# A minibinder against a gene transfer agent family protein

The target was a gene transfer agent family protein from Alphaproteobacteria.

Target sequence: MTISTMQFFGDAERAFALPMQQLVELERKLGCGAGAILNRLVAHQYAIADLVETIRLGLIGGGTSPFEAEALVVAYAHDRPLAEILPVALAVLEARFFGTAAAQETPSDE

Starting binder sequence: NALREAFIRTLPPETKRSFAAFLVRYAEAARAIAERTKRELRRSSGPRSRRELRAEIRRAEGRHRVARETVAFIRRELA

In silico complex, binder last:
Amino acid sequence: MTISTMQFFGDAERAFALPMQQLVELERKLGCGAGAILNRLVAHQYAIADLVETIRLGLIGGGTSPFEAEALVVAYAHDRPLAEILPVALAVLEARFFGTAAAQETPSDE
Amino acid sequence: NALREAFIRTLPPETKRSFAAFLVRYAEAARAIAERTKRELRRSSGPRSRRELRAEIRRAEGRHRVARETVAFIRRELA
């Protein structure tokens, strides 16, 4: 898989991906293009929704049901320090932008 | 990853510095995960198989290594 990434989120490693369907939905939900979203995350100028929706839609794109993905972000993102969830959101976006040629070991490659 | 490095090169110097600082903290977190998982592996009777634990350790150590390499790359770009 060239866009999927495994990230520890909450209590377990989980699969994330933003295939076209989830990426388009992310852009619709956030009202801006994926490039702007990535730039904001890298520059630490993100909104809460940039992080939470990226993670939620990433879980769905990675195979988690929409109902379960919502429950997971409520449990592990809504009331957590943003510094804990930023790396997950960033890794999910970077996997879509740059690929995960070997599910690599960076925050941006999995 | 050449695409990732090309993207990083386009970032303003202040953004490069803040991203490097973030990656240092990310690398520390990845090391902590690896160490916690190694402790679980030493118990050997936990809920996860030894193969699964070793794979998690390997991935966390990889995240640590690549984050440190990215920091070094950014610092060279700023020099």
């Amino acid at each position: 898989m060239t866009i999927s990434t495994m990230q520890f989120f909450g209590d377990a490693e989980r699969a994330f991906a933003l295939p076209m369907q989830q990426l388009v939905e992310l852009e619709r939900k956030l009202g801006c293009g994926a490039g702007a979203i990535l730039n904001r995350l890298v520059a630490h100028q993100y909104a809460i929704a940039d992080l939470v929706e990226t993670i939620r839609l990433g879980l769905i794109g990675g195979g988690t049901s929409p109902f379960e993905a919502e429950a997971l972000v409520v449990a592990y993102a809504h009331d957590r320090p943003l510094a804990e969830i930023l790396p997950v959101a960033l890794a999910v976006l970077e996997a879509r932008f740059f690929g995960t040629a070997a599910a690599q070991e960076t925050p941006s490659d999995e | 990853n050449a695409l990732r490095e090309a993207f990083i090169r386009t970032l303003p110097p202040e953004t490069k510095r803040s991203f490097a600082a973030f990656l240092v903290r990310y690398a520390e977190a990845a090391r902590a995960i690896a160490e916690r998982t190694k402790r679980e592996l030493r118990r050997s009777s936990g809920p996860r198989s030894r193969r699964e634990l070793r794979a998690e350790i390997r991935r966390a150590e990889g995240r640590h290594r690549v984050a440190r390499e990215t920091v070094a790359f950014i610092r060279r770009e700023l020099a």

All structures and binding effects described here were computed, and none were measured.

## The surface around target E94

The binder mutation R4->Q was predicted to weaken binding greatly. In the starting design, which served as the parent, R4 of helix 1 formed a salt bridge with target E94 and lay against target F98. Glutamine is shorter and uncharged, so it could not have kept the ion pair and may have covered the aromatic ring less well. The mutant could not be placed reliably on the target, so this explanation rested on the parent's contacts.

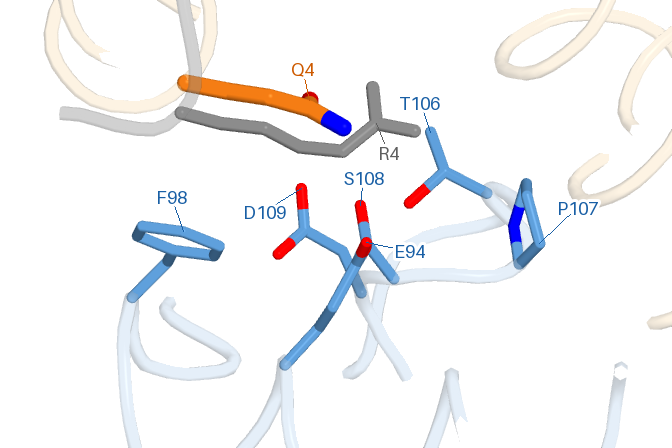
R4->Q overlaid on the parent's pose, with the old side chain in gray, the new one in orange and target residues, including E94 and F98, in blue. Dashes in these pictures mark polar contacts in a single prediction; only those that persist from model to model count as bonds in the text.

In helix 2, F19->M gave a far poorer predicted binder. The parent's F19 rested on target V42 and L90, whereas the mutant had no dependable binding mode. Methionine is also hydrophobic, but its flexible chain was probably a poor substitute for a broad, rigid ring.

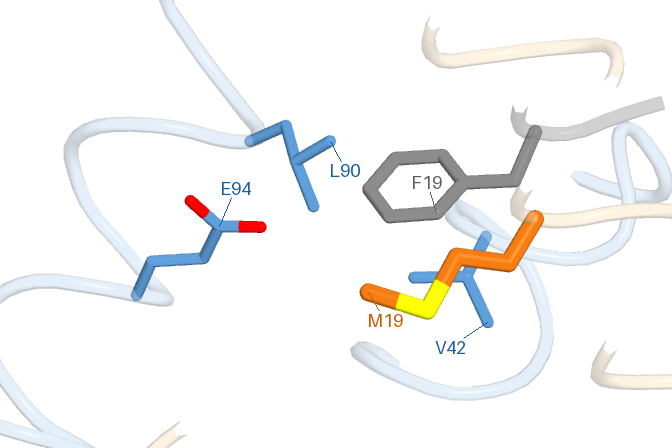
F19->M with target V42, L90 and E94.

At the same position, F19->Y came out ahead in the prediction and became the new parent. Tyrosine preserved the packing against target V42 and L90 and added a hydrogen bond to target E94. The binder also shifted: its Y26 gained a hydrogen bond to target Q7, its R63 gained one to the backbone of target M6, and its F22 lost contact with target H44. A ring tipped with a hydroxyl plausibly suited a hydrophobic patch bordered by a carboxylate, although the shift may have supplied part of the benefit.

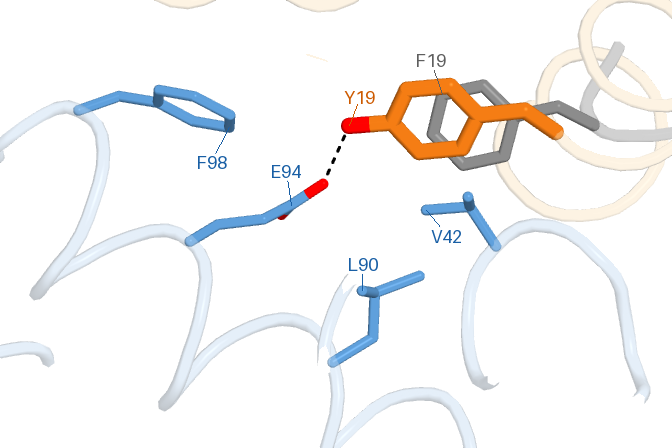
F19->Y with target V42, L90, E94 and F98.

## The target's strands and the binder's helix 1

The helix 3 mutation R59->N underperformed the parent in silico. R59 had leaned on target M6 and formed a salt bridge with target E13, both strand residues. Asparagine only grazed them, which suggested that the position needed arginine's reach, its charge or both.

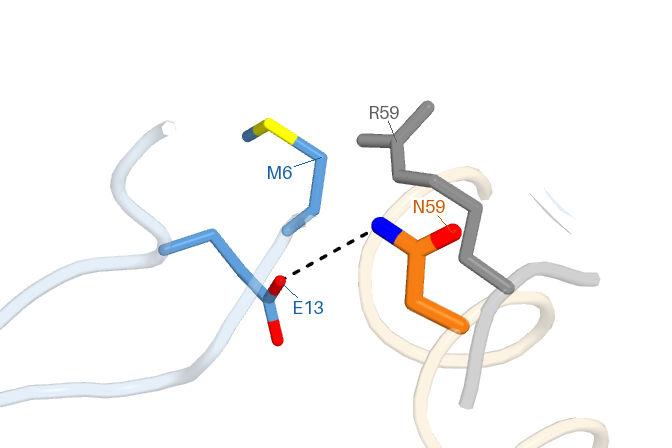
R59->N with target M6 and E13.

L3->V, in helix 1, was predicted to be strongly deleterious. Leucine and valine both packed against target F98, so the contacts did not explain the size of the effect. Valine's shorter reach and lower helix propensity were possible causes.

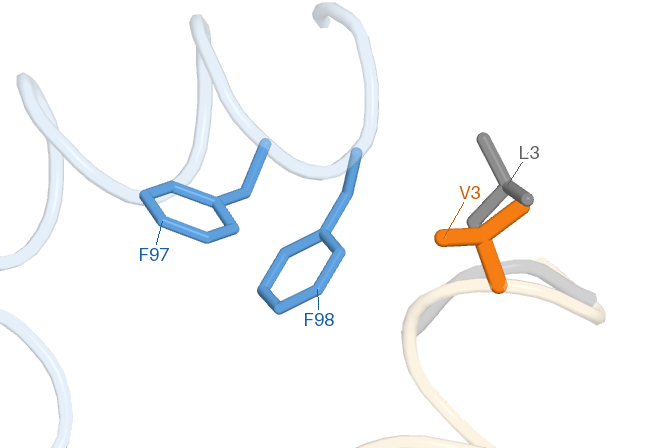
L3->V with target F97 and F98.

One turn along the helix, F7->L came out far behind in the prediction. The parent's F7 spanned target L38, V42 and F98, linking hydrophobic residues from separate helical stretches. No trustworthy complex emerged with leucine, whose smaller, nonplanar side chain may have been unable to bridge them.

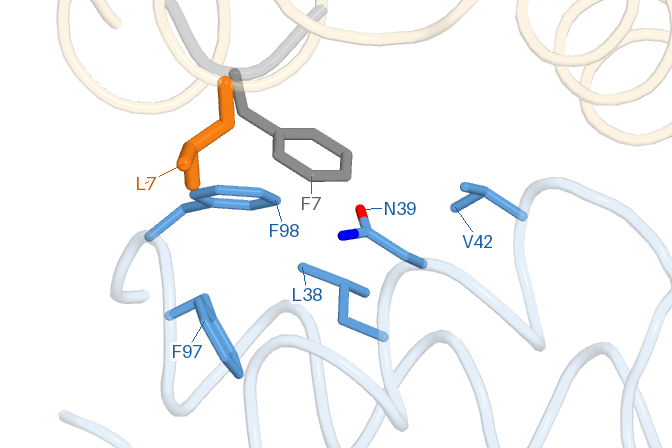
F7->L overlaid on the parent's pose, with target L38, N39, V42, F97 and F98.

The helix 2 mutant I33->F was a poorer predicted binder than the parent. Isoleucine had touched target F8, and phenylalanine reached both F8 and target E13, while binder E56 lost its packing against E13. The bulky nonpolar ring may have been an awkward neighbor for that carboxylate. Touching more of the target was not in itself an advantage.

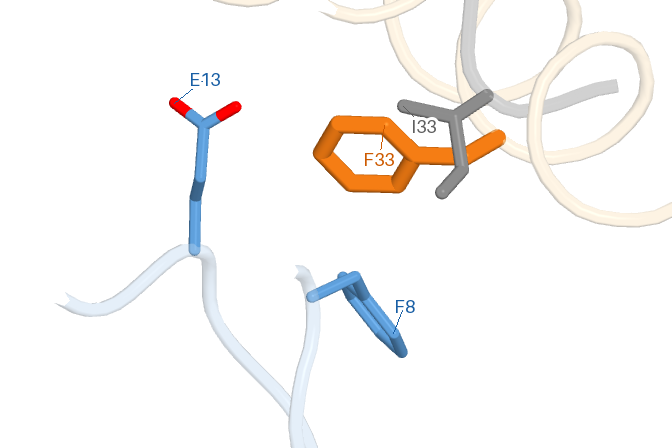
I33->F with target F8 and E13.

Back in helix 1, R4->N underperformed by a wide margin in silico. In the Y19 parent, the steady contact of R4 was with target F98, and the asparagine mutant found no convincing placement. Both amides tried here had therefore fared badly. Because this parent showed no steady salt bridge from R4, the long side chain lying on F98 may have mattered in addition to the charge.

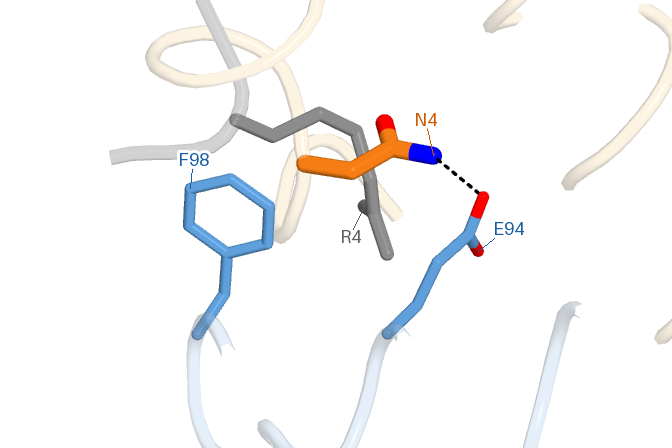
R4->N with target E94 and F98.

## The patch around target V42 and the periphery

The double mutation L3->F and T15->F was predicted to weaken binding severely. In the parent, L3 met target F98, and T15 of helix 2 sat against target V42 and A43. The mutant's position on the target was uncertain. Large rings may have crowded sites that accommodated smaller residues, but neither mutation was tested alone, so the loss could not be assigned to either.

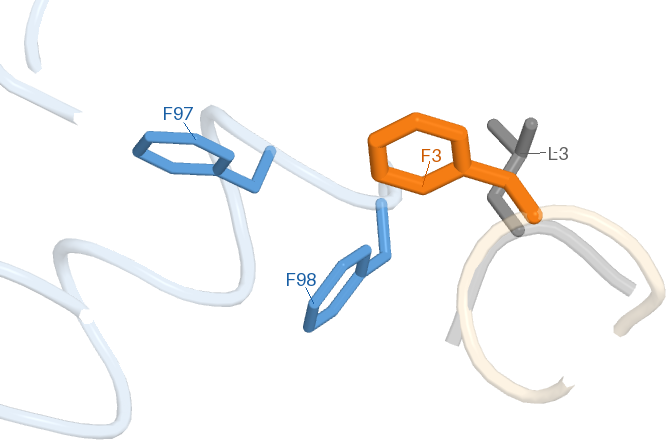
L3->F with target F97 and F98.

Y19->I produced a much poorer predicted binder. Tyrosine had covered target V42 and L90 while hydrogen bonding to target E94, and no reliable arrangement was found without it. Isoleucine offers neither ring nor hydroxyl. Together with the methionine result, this suggested that hydrophobicity alone was insufficient at position 19.

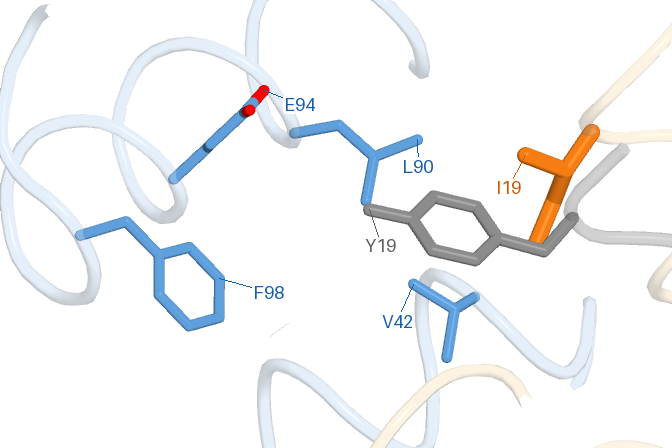
Y19->I with target V42, L90, E94 and F98.

In helix 3, R51->Y was predicted to be deleterious. Neither side chain made a lasting contact with the target, although the binder's placement shifted in the mutant. Direct contacts did not account for the result.

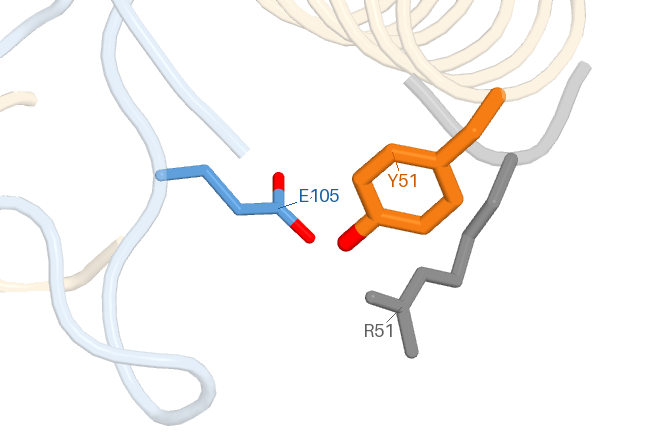
R51->Y with target E105.

The mutant F7->I fell far behind the parent in the prediction. It gave up the ring that had joined target L38, V42 and F98 and, like the leucine mutant, could not be positioned with confidence. The shared outcome of differently branched aliphatic residues pointed to a need for phenylalanine's size or flat aromatic face. The parent remained the starting design plus F19->Y.

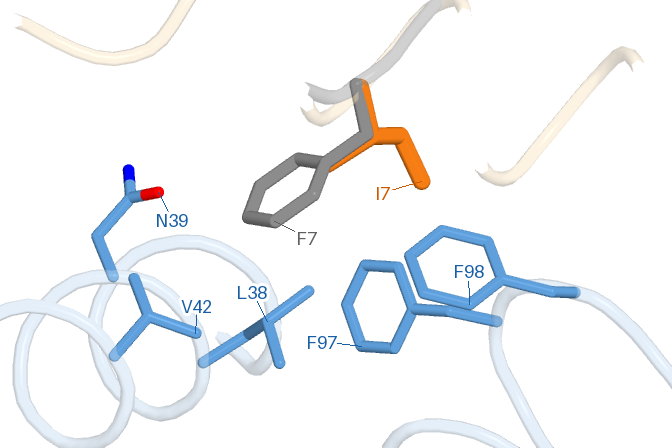
F7->I overlaid on the parent's pose, with target L38, N39, V42, F97 and F98.

## Along binder helices 2 and 3

Combining R25->V and I33->H in helix 2 was predicted to strengthen binding, and both mutations were carried forward. R25 had only brushed target A83, and valine made no persistent contact. H33 kept the packing against target F8 and extended to target E13, while binder Y19 now packed against target E94 as well as hydrogen bonding to it.

Phenylalanine at position 33 had reached the same target residues with a poorer outcome, so contact with E13 could not be the whole explanation. The smaller, polar imidazole may have suited the carboxylate better, but the gain could also have come from R25->V.

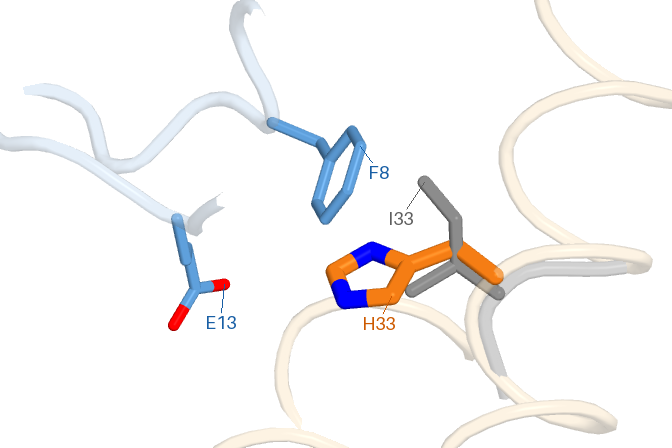
I33->H with target F8 and E13.

Against this new parent, the pair Y19->N and R63->E was predicted to be highly deleterious. Y19 had engaged target V42, L90 and E94, while R63 of helix 3 had formed a salt bridge with target E13 and a hydrogen bond to the backbone of target M6. The mutant yielded no credible complex. Losing the ring was a likely cause, given the other nonaromatic residues tried at position 19, and a glutamate near E13 could have added repulsion. The effects were not separated.

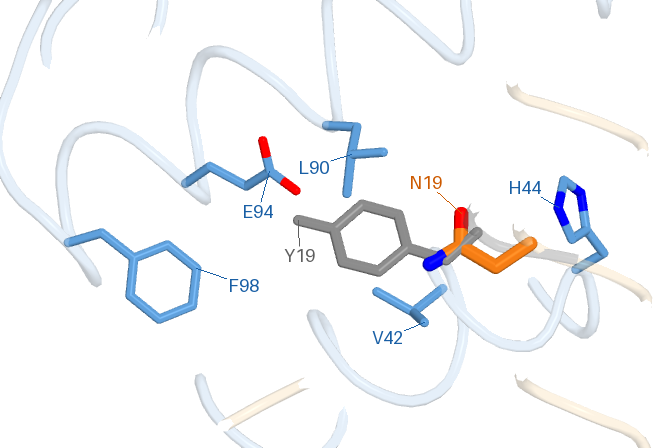
Y19->N with target V42, H44, L90, E94 and F98.

F22->I, in helix 2, greatly outperformed the parent in silico and was retained. Phenylalanine had contacted target L86, P87 and L90, and isoleucine kept these while adding target V42 and H44. Nearby binder residues gained contacts too: S18 packed against target A43, V25 met target P87, and the backbone of Y19 formed a hydrogen bond with that of target V42. The smaller, branched side chain probably let helix 2 settle closer to the target. The same exchange had been very costly at position 7, so its value depended on the surrounding surface.

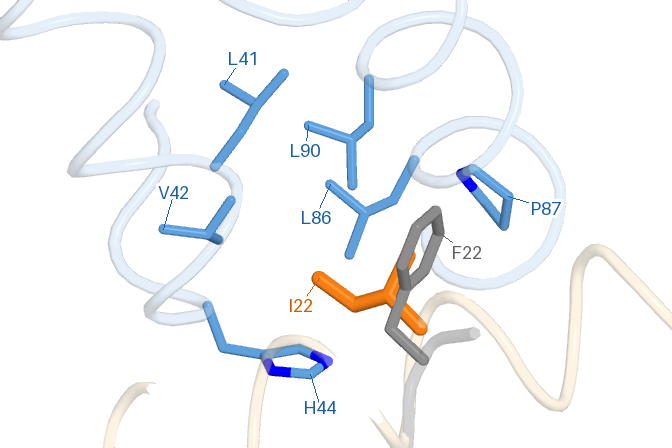
F22->I with target L41, V42, H44, L86, P87 and L90.

Made together in the I22 parent, T15->D and R63->N were predicted to be roughly neutral and were not kept. D15 still touched target A43 but no longer V42, and N63 held the hydrogen bond to the backbone of target M6 without the salt bridge to target E13. Elsewhere, binder L11 gained contact with target V42, while binder Y26 and R59 lost their packing against target A91 and E13, respectively. The R63 salt bridge appeared dispensable in this setting, although one mutation could have offset the other.

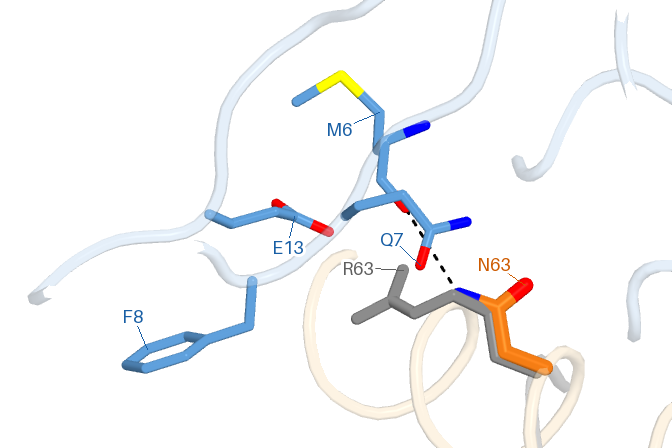
R63->N with target M6, Q7, F8 and E13.

## The interface as a whole

The best design carried F19->Y, F22->I, R25->V and I33->H. It was a far better predicted binder than the starting design, and its interface was modelled with confidence.

Final binder sequence: NALREAFIRTLPPETKRSYAAILVVYAEAARAHAERTKRELRRSSGPRSRRELRAEIRRAEGRHRVARETVAFIRRELA

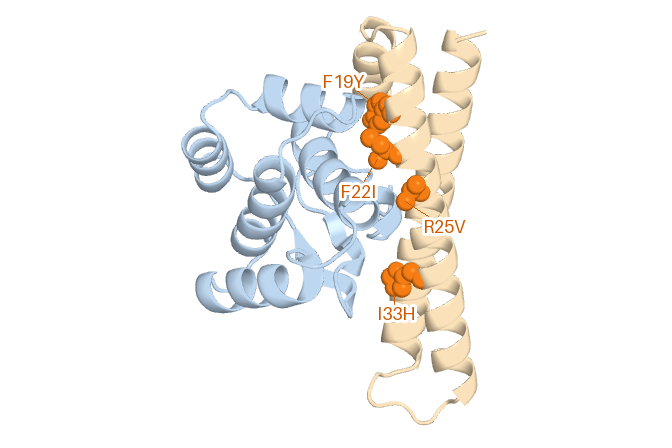
The whole final complex, with the target in pale blue, the binder in pale orange and the side chains that differ from the start as orange spheres.

The predictions favored a binder that covered the target's hydrophobic surface of L38, V42, L86, P87, L90 and F98 with closely matched shapes. In helix 1, that meant phenylalanine at position 7, with leucine at 3 and a long arginine at 4 lying against target F98. In helix 2, it meant an aromatic ring at position 19, preferably tyrosine to hydrogen bond with target E94, and a compact isoleucine at 22.

Toward the target's strands, the predictions favored arginine at binder position 59 to pair with target E13. Histidine at 33 was supported only in combination with valine at 25, and asparagine at 63 was tolerated together with aspartate at 15.

The predictions disfavored removing the rings at binder positions 7 and 19, shortening L3, R4 or R59, and placing phenylalanine at 22 or 33 or tyrosine at 51. Phenylalanines at both 3 and 15 also fared badly. Across the series, the fit of a side chain to its site appeared to matter more than its bulk or hydrophobicity.